# Designing a minibinder for a UPF0033 domain protein

The target is a UPF0033 domain-containing protein from Methanomicrobiales.

Target sequence: MHADRYVDCKGSFCQAPMFMLKDGMDPLERGSILKVDVDAEATKEDVKVWAKRMGHEVVETEKASGVTTFYIRKAGT

Starting binder: HLSPRQRARQSRRQYRELLRNDQAAVAGFERQLARLRRAGNAPAEAASVERILAGLYPEIADVKEGQRRGEDFPVFKRRAFDKQIRESKQ

The two are predicted to dock like this:
């Protein structure tokens, strides 16, 4: 799937991923796609909650070898 | 069901783990920033790392305060997450 920006959150958990998500999403135009890689189980849930709370949409999720990749569309398509 | 003492011990362990993780993240980003500044050829990437560090430094202070006050870790975590969401919306 196409993505306009990539953020690597592997090996990270708790609050650090949330700052990385904000930094990755902020410069994007509405409707753009942020790709995020995550491996910690707690971070997988936090990313979904963050996207919902920010009004963004997880449009695709891929899973391979313990890594989950989220494709998140910035609100306002 | 954890007793109050068991809950307090678990909470103290969770604070220590979070602080270690946040401090390791800061150290990693600080090394990355030093490399980017030395190279001088990726100012946008350096600014990105600077913004992330600007969020992490206050977060570490908040974690230390919750730890000092003995705040129950799940309560702290929910409050910190809600704060990050609010601040992300500006």
């Amino acid at each position: 799937m196409h993505a306009d920006r990539y953020v690597d959150c592997k090996g990270s958990f708790c609050q650090a991923p949330m700052f990385m998500l904000k930094d990755g999403m902020d410069p994007l135009e509405r409707g753009s796609i942020l790709k995020v890689d995550v491996d910690a189980e707690a971070t997988k849930e936090d990313v979904k909650v963050w996207a919902k709370r920010m009004g963004h949409e997880v449009v695709e999720t891929e899973k391979a070898s313990g890594v989950t990749t989220f494709y998140i569309r910035k609100a306002g398509t | 069901h954890l007793s109050p003492r068991q809950r307090a011990r678990q909470s103290r362990r969770q604070y220590r783990e979070l602080l270690r993780n946040d401090q390791a993240a800061v150290a990693g980003f600080e090394r990355q920033l030093a490399r980017l500044r030395r190279a001088g050829n990726a100012p946008a990437e350096a600014a990105s790392v600077e913004r992330i560090l600007a969020g992490l430094y206050p977060e570490i202070a908040d974690v230390k305060e919750g730890q000092r006050r003995g705040e129950d870790f799940p309560v702290f975590k929910r409050r910190a997450f809600d704060k990050q969401i609010r601040e992300s919306k500006q």

All structures and binding effects described here are computer predictions, not laboratory measurements.

## Trial 1: E17Y/N21E/S48G

Binder residues E17 and N21, in helix 1, rest against target F13, while S48 in helix 2 hydrogen-bonds to target D23. How does E17Y/N21E/S48G compare with the parent, meaning the best design so far?

Prediction: The variant underperforms in silico. E21 still meets target F13, but Y17 only grazes that loop, and glycine loses the bond to target D23. Either loss could contribute, as could glycine's tendency to loosen helices.

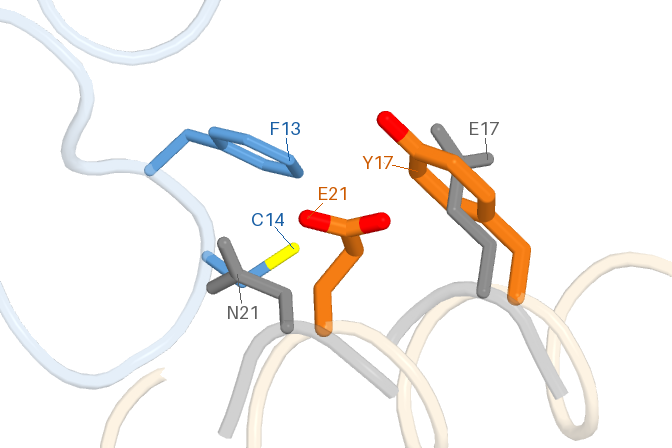
N21E and E17Y near target F13 and C14, with old side chains gray, new ones orange and target residues blue. In every panel, a dashed line is a polar contact in that particular model; the description keeps to bonds found in a majority of the models.

## Trial 2: D22V

Binder D22, in helix 1, only brushes target A16. What happens with valine here?

Prediction: The effect is strongly negative, and no reliable bound arrangement emerges. So light a contact does not explain this. Aspartate may complement the backbone NH groups at the start of the target's nearby helix, which valine cannot do.

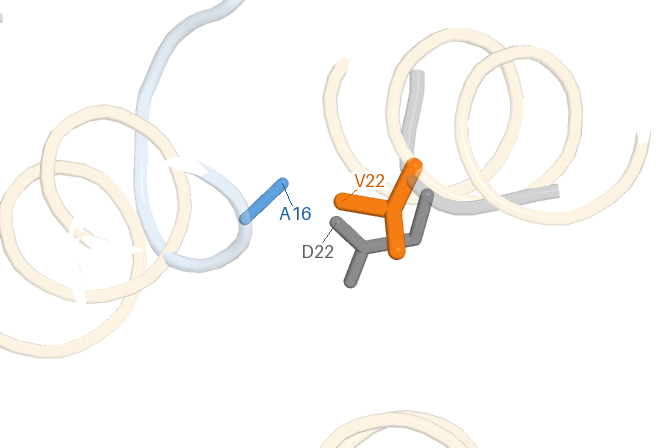
D22V near target A16, with the variant overlaid on the parent's pose.

## Trial 3: E59D/K77R

Binder E59 in helix 2 lies against target Q15 and F19, and K77 in helix 3 forms a salt bridge with target D46. What follows from swapping both while keeping their charges?

Prediction: The pair outperforms in silico and becomes the parent. D59 keeps its neighbours and adds a backbone hydrogen bond with target Q15. R77 retains the salt bridge and also reaches target C14. Either mutation may improve the fit.

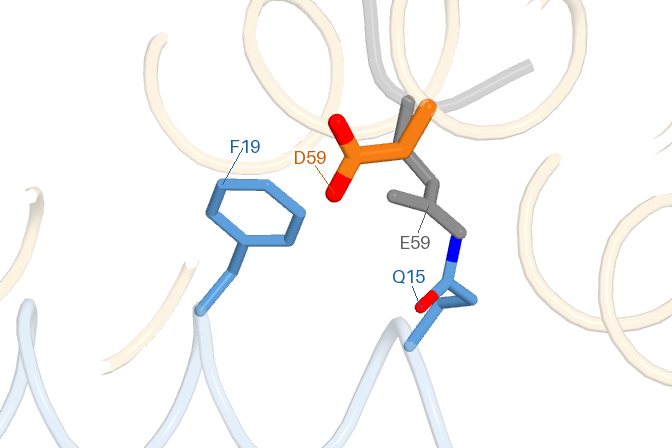
E59D beside target Q15 and F19.

## Trial 4: D59N/R77Q

Binder D59 contacts target Q15 and F19, while R77 touches target C14 and pairs with D46. What do neutral amides do in their place?

Prediction: The effect on modelled binding is negative. N59 still hydrogen-bonds to target Q15 and lies against F19, but Q77 finds no lasting partner. The lost salt bridge is the likelier cause, though the mutations are not separated.

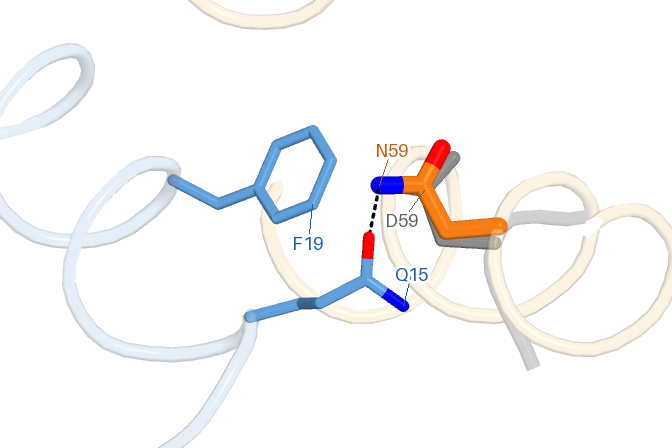
D59N beside target Q15 and F19.

## Trial 5: D59Y

Binder D59 combines packing on target Q15 and F19 with a backbone hydrogen bond to Q15. How does tyrosine compare?

Prediction: Tyrosine underperforms in silico. It keeps the packing without the bond, while binder D22 and L56 lose their packing against target Q15, and binder S88 its bond to target W50. The large ring may unsettle the fit around the target's glutamine.

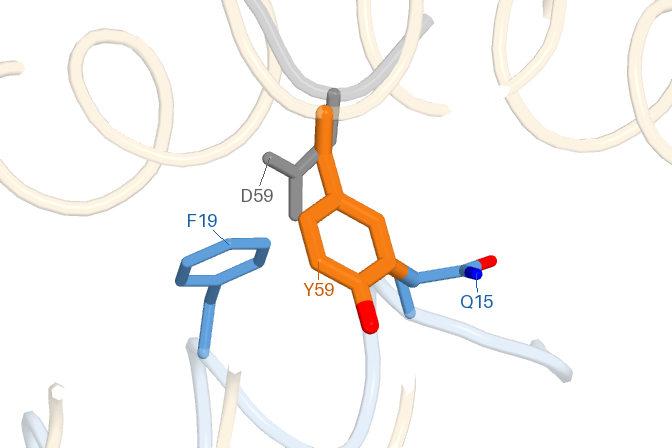
D59Y with target Q15 and F19.

## Trial 6: Q84F

Binder Q84, in helix 3, touches target M18 and hydrogen-bonds to the backbone of target Q15. What comes of replacing its amide with a ring?

Prediction: The effect is positive, and Q84F is carried forward. F84 lies against target M18, F19 and K22, and binder I85 regains contact with target M54. Covering this largely nonpolar patch probably outweighs the lost hydrogen bonding.

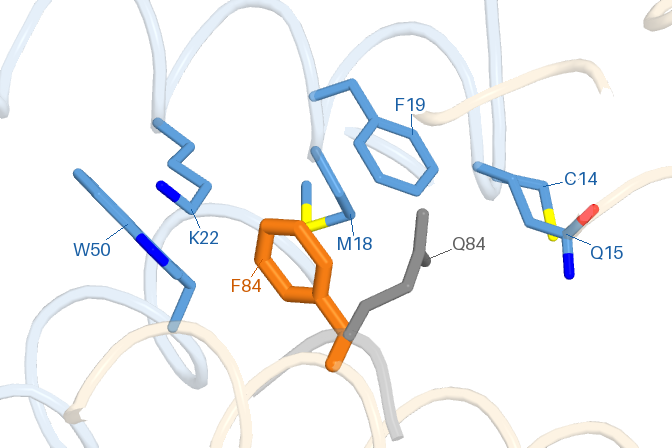
Q84F among target C14, Q15, M18, F19, K22 and W50.

## Trial 7: R77Q/S88D

In helix 3, binder R77 contacts target C14 and D46, and S88 rests on target K22 and M54. How does the design fare with glutamine and aspartate at these positions?

Prediction: It underperforms in silico. D88 gains a salt bridge to target K22 and a hydrogen bond to W50, but sits near the target's negatively charged D26. Q77 loses the pairing with target D46. Repulsion, that loss, or both may cancel the gains.

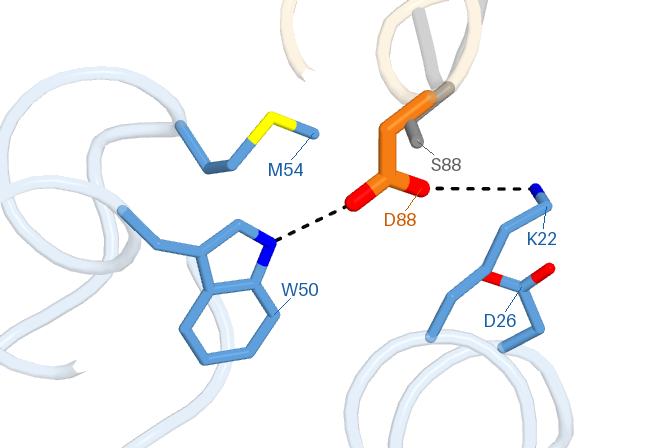
S88D among target K22, D26, W50 and M54.

## Trial 8: L18W/G55W/D59H

Binder L18 in helix 1 touches target C14. In helix 2, G55 scarcely reaches target F19, and D59 contacts target Q15 and F19. What is the effect of rings at all three positions?

Prediction: The combination outperforms in silico and is the new parent. W18 spans target C14 and Q15, W55 covers target F19, K22 and D23, and H59 keeps aspartate's packing without its hydrogen bond. Filling the space beside glycine is a plausible benefit, but no mutation can be credited alone.

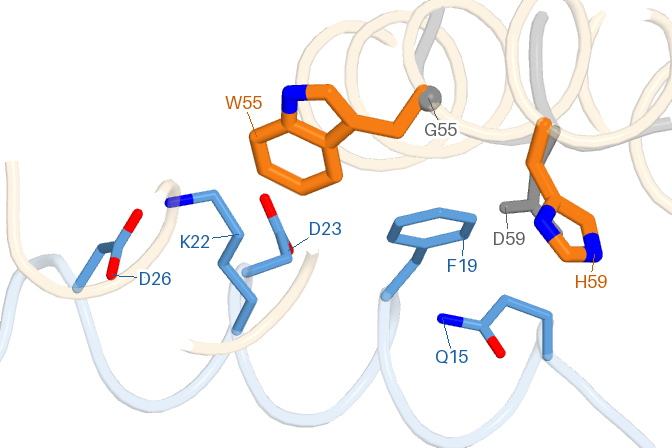
D59H and G55W along target Q15, F19, K22, D23 and D26.

## Trial 9: W18V/D82Y

Binder W18 covers target C14 and Q15, and D82 in helix 3 makes a salt bridge with target R53. How do valine and tyrosine serve instead?

Prediction: Their combined effect is negative. V18 reaches only target C14, which binder N21 no longer contacts. Y82 leans on target R53 and hydrogen-bonds to it, but offers no opposite charge. Reduced coverage and the missing ion pair are both possible causes.

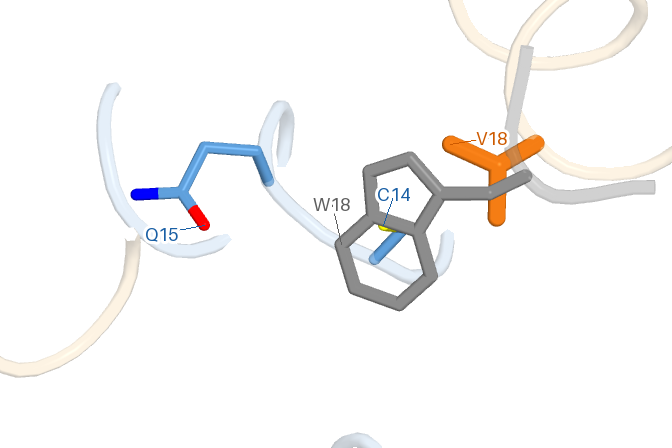
W18V beside target C14 and Q15.

## Trial 10: F29N/L56F/I85W

Binder F29 in helix 1 meets target M20, L56 in helix 2 meets target A16 and F19, and I85 in helix 3 meets target W50, R53 and M54. What happens when the first turns polar and the others grow?

Prediction: The variant underperforms badly in silico, and its placement on the target is uncertain. Asparagine may remove useful nonpolar contact, and the larger rings may crowd occupied sites, but no dependable structure distinguishes these possibilities.

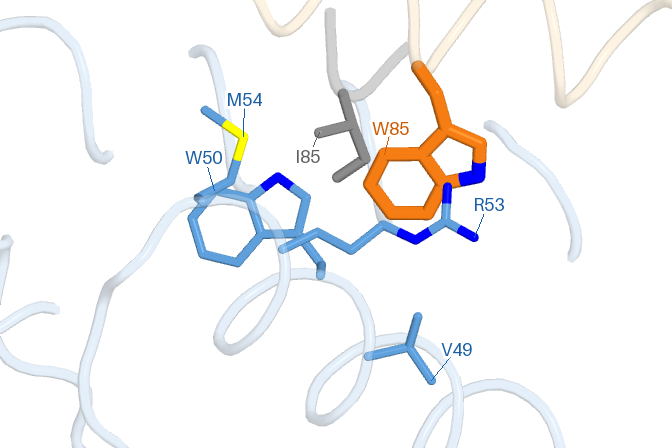
I85W near target V49, W50, R53 and M54.

## Trial 11: R51E

Binder R51, in helix 2, forms a salt bridge with target D23. What does reversing its charge do?

Prediction: The effect is sharply negative, leaving no trustworthy model of the complex. Glutamate probably turns attraction to target D23 into repulsion. With only one mutation, the result points directly to this position.

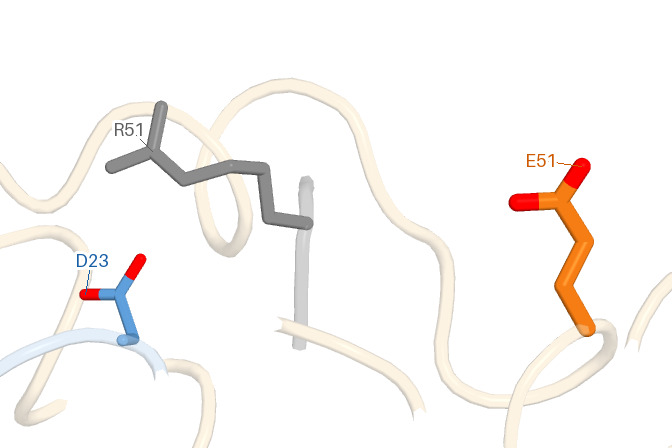
R51E near target D23, with the variant superimposed on the parent's pose.

## Trial 12: D22K/H59N

Binder D22 lightly touches target C14, Q15 and A16, while H59 rests on target Q15 and F19. How does the design respond to lysine and asparagine?

Prediction: It falls far behind the parent in silico. The new lysine has no stable partner, N59 keeps only target F19, and binder W18 and N21 lose contacts around target F13 to Q15. Helix 1 appears to shift. Together with D22V, this suggests the acid matters, although H59N may contribute.

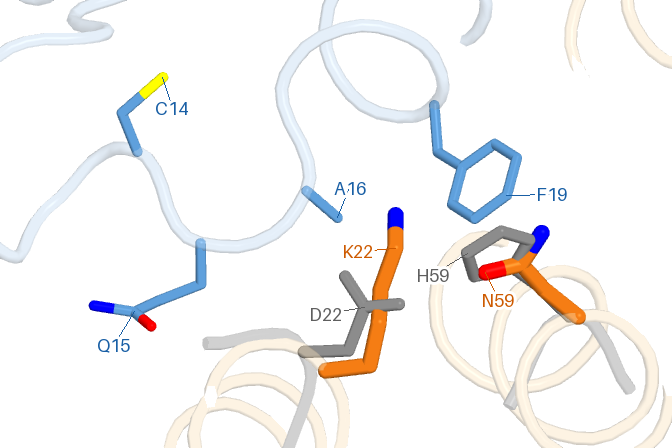
H59N and D22K around target C14, Q15, A16 and F19.

## Trial 13: L56R/H59Q

Binder L56 sits against target A16 and F19, with H59 nearby on target Q15 and F19. What follows from placing arginine and glutamine here?

Prediction: The effect is strongly negative, and the binder cannot be placed with confidence. Burying arginine's charge against a nonpolar surface is a likely cost, though glutamine's share is unknown.

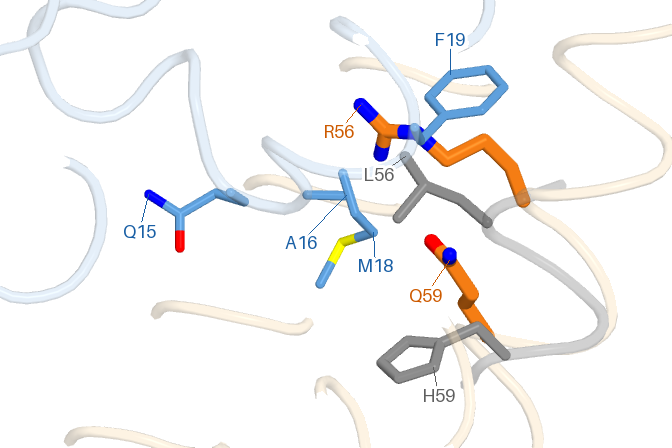
L56R and H59Q near target Q15, A16, M18 and F19.

## Trial 14: L56P/I85V

Binder L56 contacts target A16 and F19, and I85 contacts target W50, R53 and M54. How do proline and valine compare?

Prediction: They underperform by a wide margin in silico. P56 makes no persistent contact, V85 keeps only target R53, and binder W55 leaves target D23. Proline probably distorts helix 2, while valine may be too short to fill isoleucine's site.

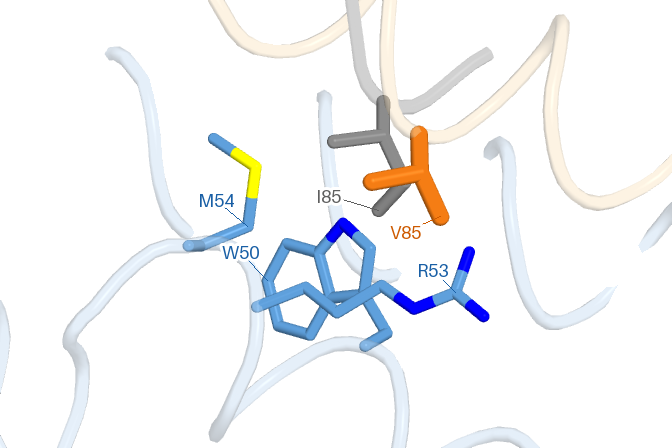
I85V beside target W50, R53 and M54.

## Trial 15: I52L/I85F/S88Q

Binder I52 in helix 2 lies on target F19, M20 and D23. In helix 3, I85 meets target W50, R53 and M54, and S88 meets M54. What is the result of reshaping all three?

Prediction: The effect is heavily negative. L52 and F85 keep the same partners, and Q88 adds target K22 and a hydrogen bond to W50. However, binder F81 loses target V49 and W50, and binder K89 loses its bond to the backbone of target R53. The added bulk may displace helix 3.

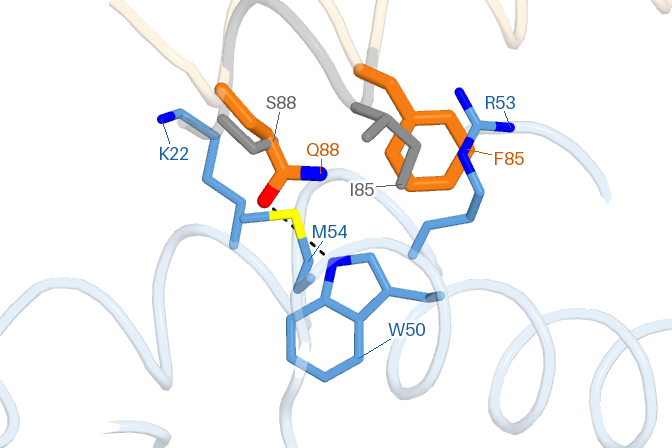
I85F and S88Q among target K22, W50, R53 and M54.

## Trial 16: S48G/R51Q/I52R

Binder S48, R51 and I52 all engage target D23, and I52 also touches target F19 and M20. What happens when the arginine moves to position 52, with glycine at 48 and glutamine at 51?

Prediction: The variant greatly underperforms in silico. R52 forms a salt bridge with target D23, but G48 and Q51 make no stable contacts. Target M20 loses binder residues 29 and 52, and binder W55 slips off target K22 and D23. One relocated salt bridge apparently cannot replace the original network.

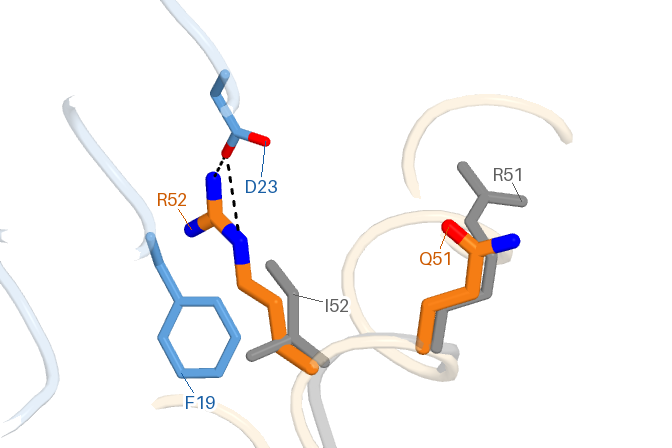
I52R and R51Q near target F19 and D23, with the parent overlaid on the variant's pose.

## Trial 17: I52M/E87K

Binder I52 contacts target F19, M20 and D23, while E87 in helix 3 just skims target K22. How do methionine and lysine fare?

Prediction: The effect is strongly negative. M52 keeps the same neighbours, K87 has no lasting contact, and binder W55 loses target D23. These small shifts do not explain so large a drop. Methionine's flexibility, or repulsion between the new lysine and target K22, may contribute.

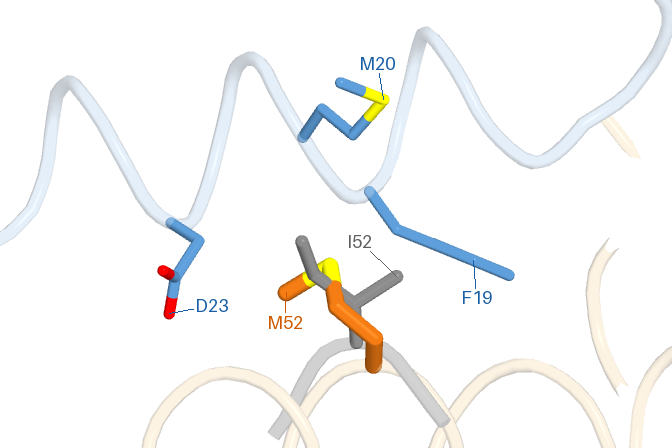
I52M against target F19, M20 and D23.

## Trial 18: F81Y

Binder F81, in helix 3, nestles among target M18, D46, V49 and W50. What does adding a hydroxyl do?

Prediction: The effect is about neutral, and the parent stays. Y81 keeps the packing and adds hydrogen bonds to the backbone of target D46 and W50. Those bonds may only repay the cost of removing water from the hydroxyl.

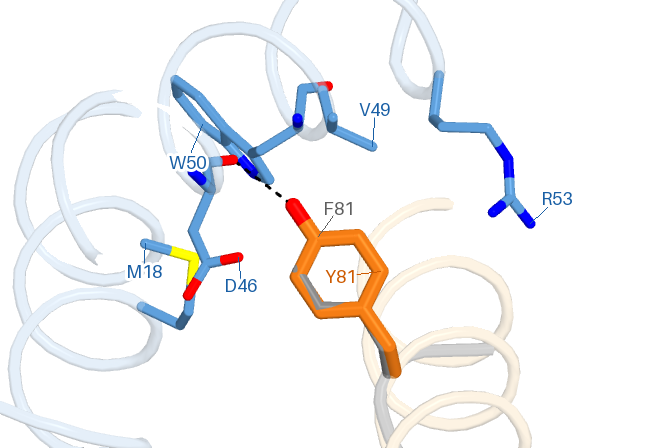
F81Y among target M18, D46, V49, W50 and R53.

## Trial 19: D22E/S48T/F81L

Binder D22 grazes target C14, Q15 and A16, S48 hydrogen-bonds to target D23, and F81 contacts target M18, D46, V49 and W50. How do these chemically similar replacements compare?

Prediction: Together they underperform in silico. E22 gains hydrogen bonds to the backbone of target Q15 and A16, and T48 keeps serine's bond. L81, however, loses target M18 and W50, and binder I52 and I85 also shed contacts. An underfilled pocket at position 81 is a plausible cause, though not an isolated one.

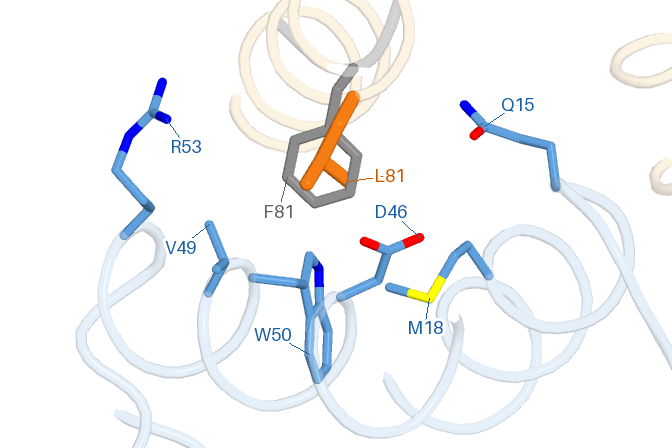
F81L among target Q15, M18, D46, V49, W50 and R53.

## The resulting design

The best design comes from trial 8 and carries L18W/G55W/E59H/K77R/Q84F relative to the start. It far outperforms the starting binder in silico, and its interface is predicted with confidence.

Final binder: HLSPRQRARQSRRQYREWLRNDQAAVAGFERQLARLRRAGNAPAEAASVERILAWLYPHIADVKEGQRRGEDFPVFRRRAFDKFIRESKQ

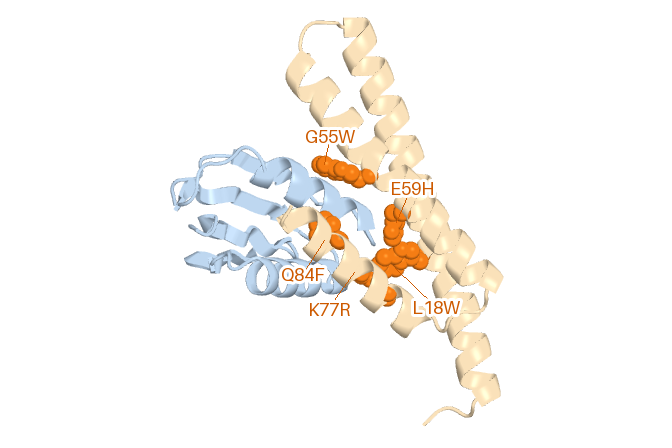
The whole final complex, with the target pale blue, the binder pale orange and side chains that differ from the start as orange spheres.

## What this target wants

The predictions favor broad nonpolar coverage of the target's helices. Binder F81 and F84 cover the patch around target M18 and W50, with phenylalanine preferred to glutamine at 84 and tyrosine tolerated at 81. Binder F29, I52, W55 and L56 cover target A16, F19 and M20 between them, while I85 fits against target W50 and M54. Binder W18 and H59 flank target Q15, though their benefit, like that of W55, is seen only in combination.

Around this core, the predictions favor complementary polar groups: binder R51 and S48 at target D23, R77 at target D46, and D82 at target R53. They also favor keeping an acid at binder position 22, despite its faint contacts.

The clearest things to avoid are valine at binder position 22, glutamate at 51 and tyrosine at 59. Combined mutations also argue against arginine or proline at 56, a smaller side chain at 81, and replacing the isoleucines at 52 and 85. Extra hydrogen bonds and salt bridges bring no predicted gain in the variants that also give up core packing or an existing charge pair.